# Minibinder substitutions against the thiamine biosynthesis protein ThiS

Target, ThiS from Eubacteriales: MRATVNGVPVELPEVTPLLAFLAERKLDPAVIVIEYNGQILHRDRWPDTCISDGDTLEILSFVGGG

Starting design, an 84-residue minibinder: GPEPRRRFARGKIIEVLSPTRVRLFALVEEENEDGDVDEPDEEEIDVKISPENLEEIKKGPKFREFELEGDEIVKVKKSYRQVQ

Folding the sequences together gives this model.
Amino acid sequence: MRATVNGVPVELPEVTPLLAFLAERKLDPAVIVIEYNGQILHRDRWPDTCISDGDTLEILSFVGGG
Amino acid sequence: GPEPRRRFARGKIIEVLSPTRVRLFALVEEENEDGDVDEPDEEEIDVKISPENLEEIKKGPKFREFELEGDEIVKVKKSYRQVQ
């Protein structure tokens, strides 16, 4: 199935749990924020969320810095 | 006397509630006495904002860093955005 992540089309397994996707990309959940189809996805929903065909994700990772 | 706690929030305004109040979604960190910052908390909060800062947000990008005192945004900083 095909989704769009940060404006880039990606091919993913038919069933792709969000947490598995983040782990595969080595994204630290503690410092990221996700918009899922134009809406903030609160992290308490992440364990029950799968990426589906046609989904759009905006994933932002904050690094410390001055 | 105890010093007011400063909080740093990295996130976005998700709703403008009135000319002086907004709903902020952010990862929020507390600065303590030695600058020790632990794991940030994810929060969705209604906060006060000055007209000057509200204009800054309207002109700016999606995600920003904010400085909070109590329930008020007192500073809007340069946007951070790291996309992977």

The site spanned the target's strand residues V33, E35 and L60, the I40 to R43 stretch, and the tail from F62 onward. Binder strands and loops covered it with a mixture of hydrophobic and charged side chains. All structures and binding effects described here were computed, and none was measured.

## 1. G11->A, E42->D, Y80->Q, Q82->M

In the starting binder, E42 lay against target H42 and held target R43 through a salt bridge and a hydrogen bond to its backbone. Y80 rested on target F62, which G11 grazed, and Q82 brushed target I59 to S61.

The mutant was predicted to be deleterious and was dropped. Its placement was uncertain; a shorter acid at 42 may have reached target R43 poorly.

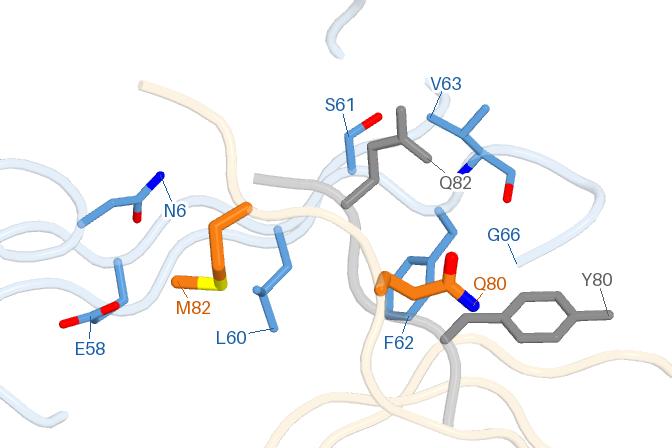
Q82->M and Y80->Q near target L60, S61 and F62, with old side chains gray, new ones orange and target residues blue. Each close-up shows one of several predicted models, with close polar atoms joined by dashes; the text counts only contacts that most of the models share.

## 2. R10->L, K12->R, S79->A, Q82->A

Binder R10 lay on target F62, and K12 paired with target E35. S79 had no steady partner, while Q82 skimmed target I59 to S61.

Computed binding went up sharply, making this the best design so far. The pose shifted. L10 nestled among target V33, L60, S61 and F62, and R12 kept the salt bridge while reaching target I40. A79 grazed target L60. A82 lay against target I59, its backbone hydrogen-bonding to target N6 and the I59 backbone.

Binder L27 gained target I32, and E29 and P40 gained target F62, although the binder loosened its contact with target H42 and F25 left target V33. Leucine plausibly suited the hydrophobic patch better than arginine, but no substitution was tested alone.

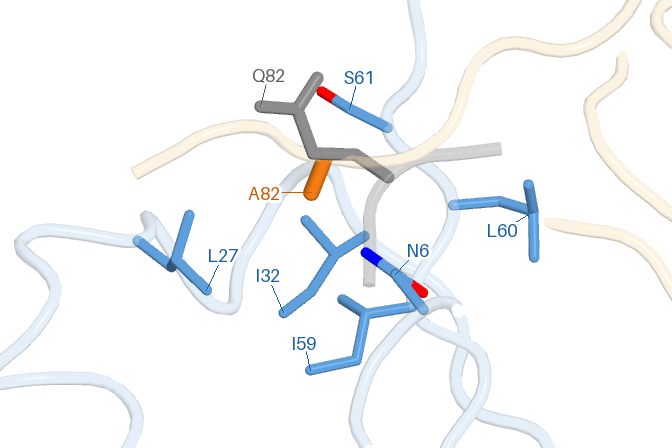
Q82->A near target N6 and I59, with the old binder laid onto the new pose.

## 3. F8->H, A9->I

On the binder's first strand, F8 leaned against target F62 and A9 just reached it.

The pair was computed to be strongly unfavorable and was discarded. No reliable pose emerged. Polar histidine may have been a poorer partner for the target ring, or isoleucine too bulky.

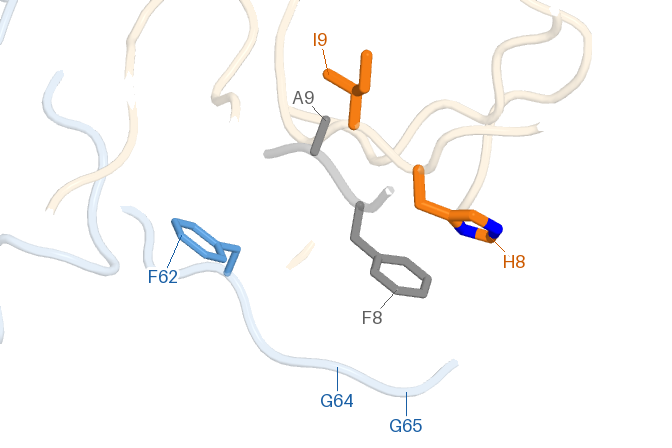
F8->H and A9->I near target F62, G64 and G65.

## 4. E29->Q, V37->L

Binder E29, on the second strand, touched target F62. Loop residue V37 made no lasting contact.

The changes were predicted to be beneficial, and both were carried forward. Q29 stayed on target F62, and L37 reached target G65. Removing a charge beside the ring and extending a nonpolar side chain toward the tail could each have helped.

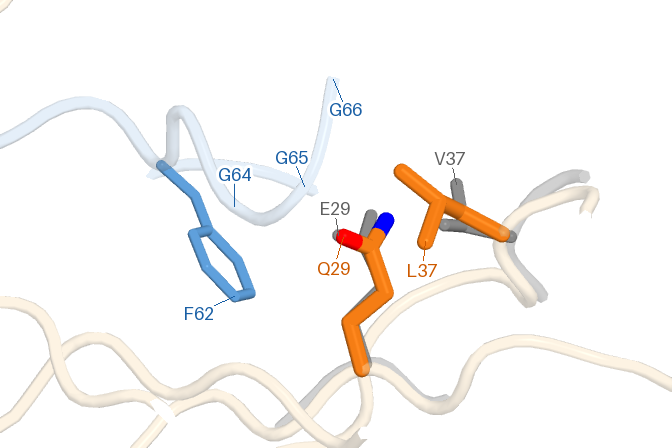
E29->Q and V37->L near target F62 and G64 to G66.

## 5. L10->E, L37->M, E39->D, E42->R

Binder L10 sat among target V33 and L60 to F62, and L37 met target G65. E39 grazed target A30, and E42 paired with target R43.

Computed binding fell steeply, so the mutant was set aside. It could not be placed reliably. Likely liabilities were an acid in the hydrophobic patch and a positive charge facing target R43.

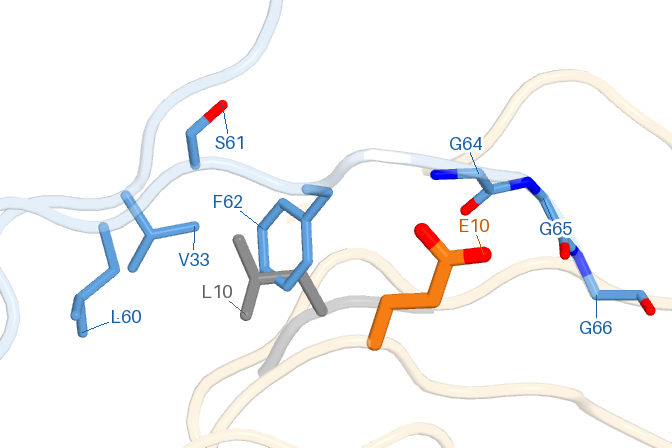
L10->E near target V33, L60, S61 and F62.

## 6. P40->S, F63->A

These binder loop residues covered different spots: P40 touched target F62, and F63 spanned target V33, E35, I40 and L60.

The mutant was predicted to be highly deleterious and was not kept. S40 lost its contact, and A63 only skimmed target E35 and L60. Binder R12 also lost its salt bridge, and binder L27 left target I32. The smaller side chains probably left hydrophobic surface uncovered.

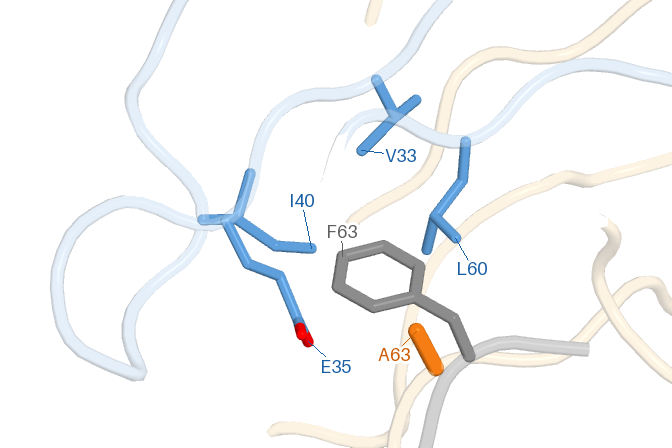
F63->A near target V33, E35, I40 and L60.

## 7. N53->F, Q84->L

Binder N53, in the helix, had no stable target contact. Terminal Q84 brushed target R25 to L27.

Computed binding rose, and this became the best design so far. L84 settled against target V5, plausibly adding a hydrophobic anchor at the edge. F53 still had no steady partner, so contacts could not explain any contribution from it.

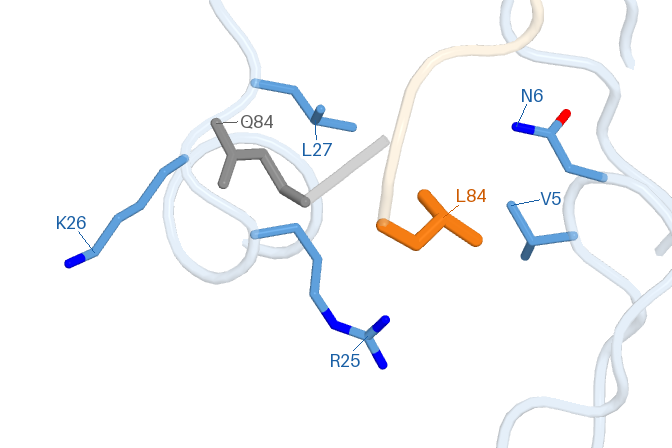
Q84->L near target V5, N6 and R25 to L27.

## 8. L37->I, Y80->R

Binder L37 touched target G65. Y80 lay on target V63 and shared a backbone hydrogen bond with target S61.

The result was computed to be very unfavorable, and neither change was retained. R80 preserved the tyrosine's contacts, but I37 lost the tail. Binder F8 came off target G64 and G65, and F25 off target V33. Isoleucine's branching close to the backbone may have shortened its reach.

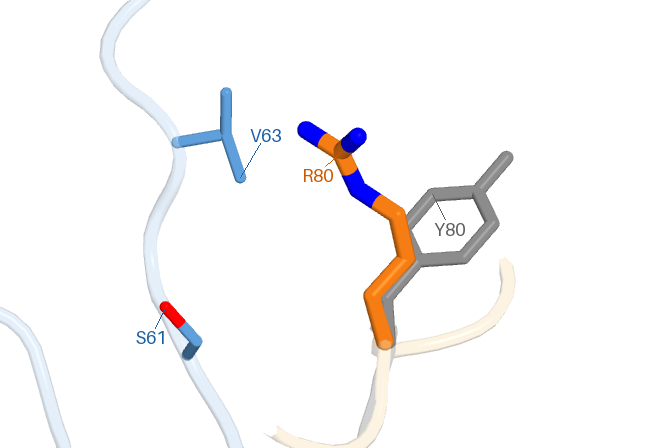
Y80->R near target S61 and V63.

## 9. F25->M, E65->P

Binder F25 covered target V33, I40 and H42. E65, on the fourth strand, lay along target F62 and V63 and hydrogen-bonded to the backbone of target V63 and G64.

A large drop in computed binding ruled out this mutant, whose pose was uncertain. Proline could not supply glutamate's side-chain hydrogen bonds and may have distorted the strand, while methionine lacked the broad ring.

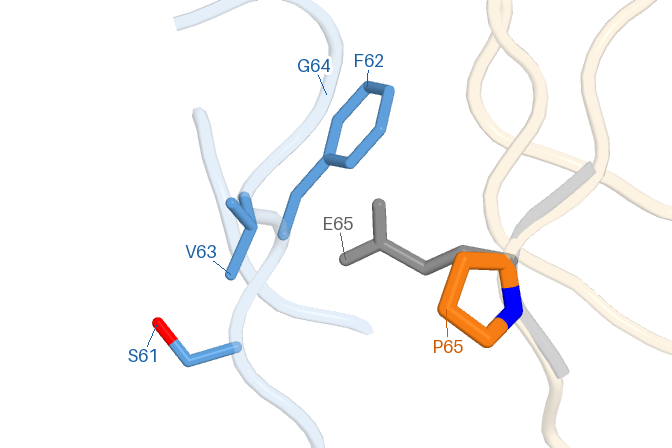
E65->P near target S61 to G64, with the mutant laid onto the earlier design's pose.

## 10. L10->M, L27->F, P40->A, E42->D

Binder L10 occupied the patch around target V33 and L60, and L27 contacted target V31 to V33. Both, along with P40, touched target F62. E42 held target R43.

The combination was predicted to be severely deleterious and was abandoned. With no dependable pose, crowding by F27 and the shorter reach of D42 remained only possible explanations.

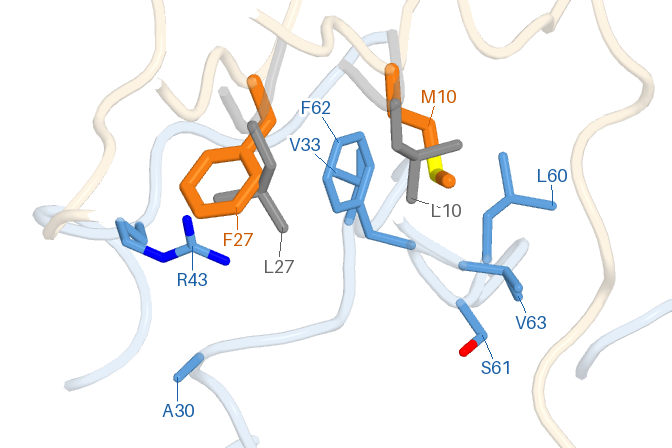
L27->F and L10->M near target V33, L60 and F62.

## 11. F25->I, E42->A, E65->F, R81->K

Binder F25 covered target V33, I40 and H42, while E42 engaged target R43 and E65 the tail. R81 formed a salt bridge with target E58 and a hydrogen bond to the target N6 backbone.

Computed binding went down greatly, and the changes were rejected. The binder's position was unresolved. Removing both carboxylates probably cost polar anchors on separate parts of the site.

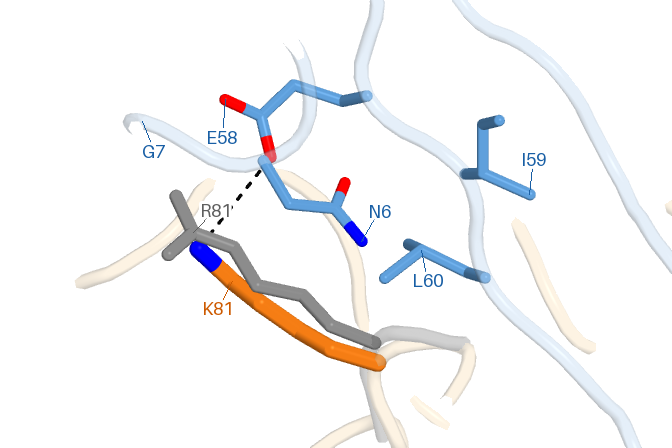
R81->K near target N6, G7 and E58.

## 12. K77->H, Y80->N

Binder K77 grazed target G64. Y80 touched target V63 and bonded to target S61, backbone to backbone.

This mutant was computed to be unfavorable and went no further. N80 kept those contacts, but H77 had none that lasted. Binder A79 gained target L60, while F25 lost target V33. These small differences did not clearly explain the outcome.

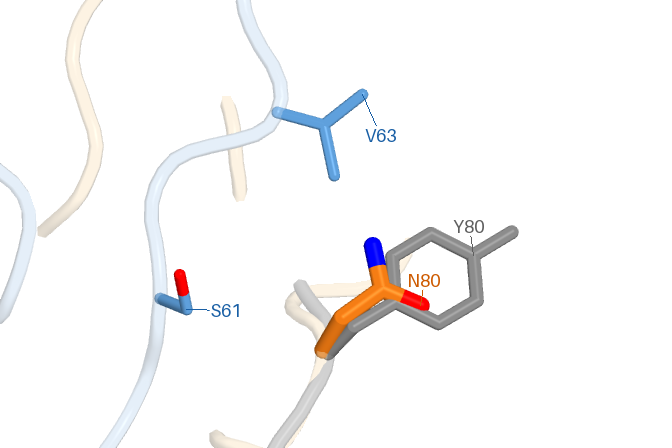
Y80->N near target S61 and V63.

## 13. L27->E, Q29->L, E42->N, Y80->Q

Binder L27 lay across target V31 to V33 and shared target F62 with Q29. E42 paired with target R43, and Y80 adjoined target S61 and V63.

The set was predicted to be strongly deleterious and was dropped. No trustworthy pose was found. E27 presumably brought charge onto a nonpolar surface, and neutral N42 could not form a salt bridge.

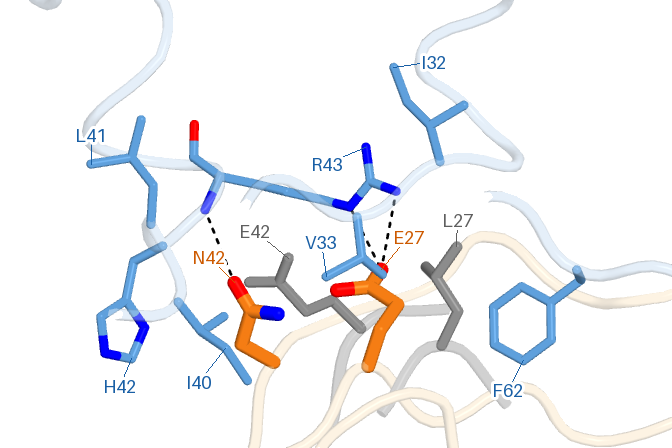
L27->E and E42->N near target I32, V33 and R43.

## 14. F25->Y, E65->G

Binder F25 rested on target V33, I40 and H42, and E65 hydrogen-bonded to the backbone of the target's tail.

Computed binding declined, leaving the best design so far unchanged. Y25 maintained the ring's contacts, whereas G65 had no steady ones, and binder F8 lost target G64. A loosened tail seemed the likelier cause, though a cost from tyrosine's hydroxyl was not excluded.

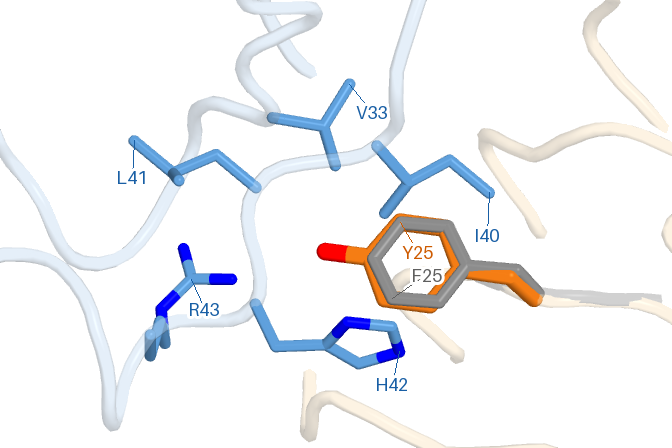
F25->Y near target V33, I40 and H42.

## 15. L10->M, E44->R

Binder L10 contacted target V33 and L60 to F62. E44, on the third strand, only brushed target H42.

The pair was predicted to be deleterious and was not adopted. M10 kept leucine's partners, and R44 added a hydrogen bond to target H42, so the contacts did not account for the decline.

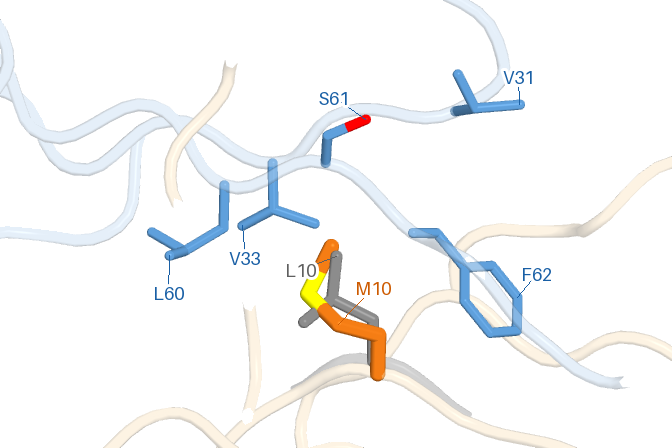
L10->M near target V33, L60, S61 and F62.

## 16. F25->L, E65->W

Binder F25 bridged target V33, I40 and H42, while E65 held the target backbone at V63 and G64.

The substitutions were computed to be highly unfavorable and were discarded. L25 no longer reached target V33, and W65 retained only target F62. Binder F8 and L37 lost the tail glycines, although F63 gained target I40 and Y80 gained target G65. Added bulk apparently could not replace glutamate's hydrogen bonds.

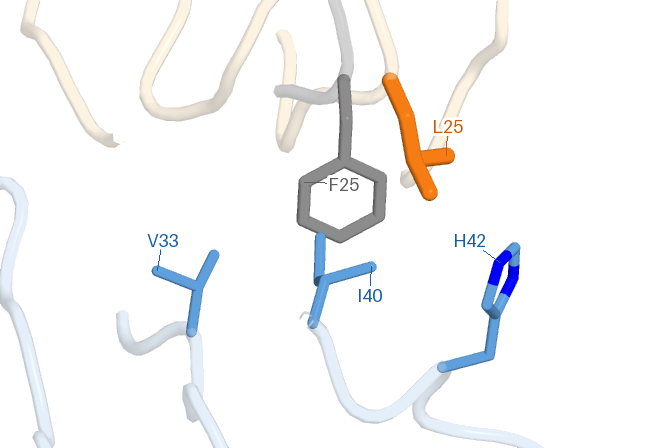
F25->L near target V33, I40 and H42.

## 17. P40->E, E42->A, F63->Y, E65->M

Binder P40 touched target F62, and E42 held target R43. F63 covered target V33, E35 and L60, and E65 bound the tail backbone.

Computed binding dropped sharply, and the mutant was not carried forward. A42 lost target R43, though binder D41 and the E40 backbone picked it up. Y63 hydrogen-bonded to target E35 and reached target I40 but left target V33. M65 kept only target F62, and binder A82 gained target L27.

Binder R12 lost its salt bridge and F8 lost the tail glycines. The new contacts seemingly could not offset the missing polar anchors.

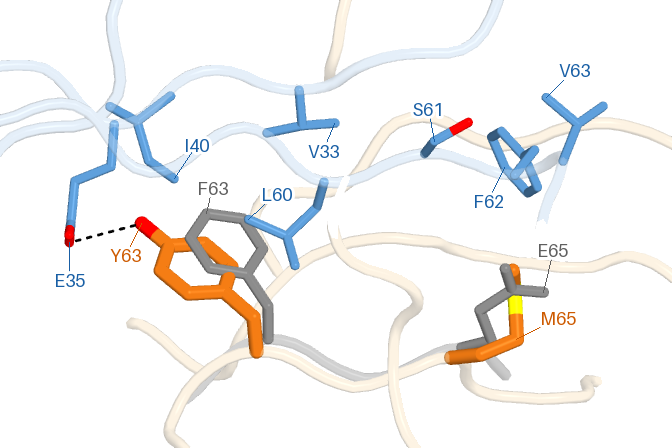
F63->Y and E65->M near target V33, E35, L60 and F62.

## 18. F8->L, E44->L

Binder F8 lay against target F62, G64 and G65, and E44 skimmed target H42.

The mutant was predicted to be deleterious and was set aside. L8 merely grazed target F62, and L44 had no steady contact. Binder E65 also lost its packing against the tail and its hydrogen bond to target G64, suggesting that the F8 ring had helped position the tail.

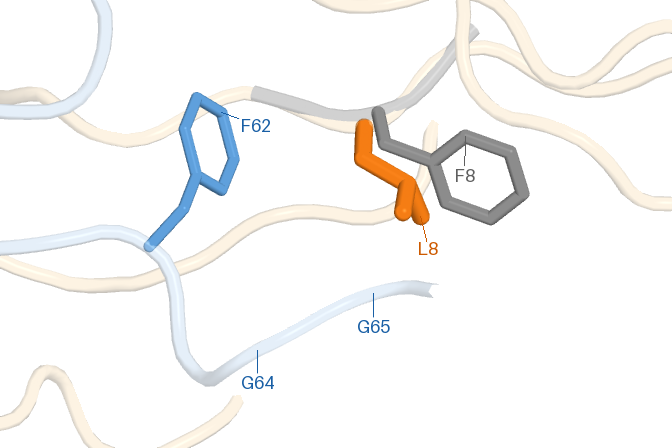
F8->L near target F62, G64 and G65.

## What the predictions favor

Mutant 7 was the best overall, with a confidently modelled interface and far better computed binding than the start. It carried R10->L, K12->R, E29->Q, V37->L, N53->F, S79->A, Q82->A and Q84->L.

Final design: GPEPRRRFALGRIIEVLSPTRVRLFALVQEENEDGDLDEPDEEEIDVKISPEFLEEIKKGPKFREFELEGDEIVKVKKAYRAVL

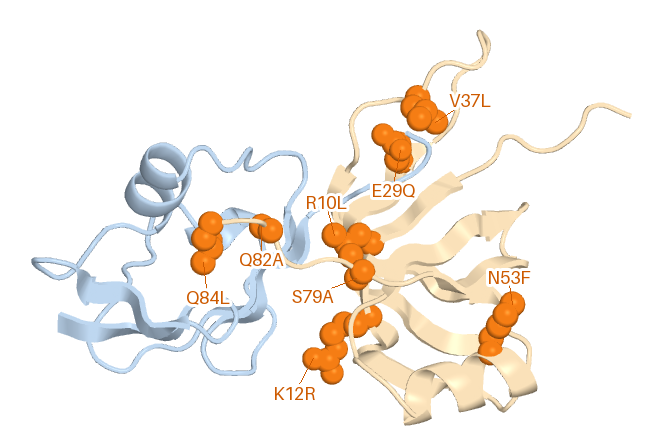
The final complex, with the target pale blue, the binder pale orange and side chains that differ from the start as orange spheres.

Because substitutions always came in groups, preferences at single positions remained inferences. The predictions favored a hydrophobic center around target V33, I40, L60 and F62, covered by binder L10, F25, L27 and F63, with Q29 and P40 flanking target F62. Along the target's tail, they favored an aromatic ring at binder 8, leucine at 37, and glutamate at 65 to hydrogen-bond with the exposed backbone.

At the rim, the favored design matched charges: binder E42 with target R43, binder R12 and K62 with target E35, and binder R81 with target E58. Binder Y80 and A82 made backbone hydrogen bonds with target S61 and I59, and L84 covered target V5.

The predictions argued against charge at binder 10 or 27, smaller side chains at 8, 25 or 63, and replacing the glutamates at 42 or 65.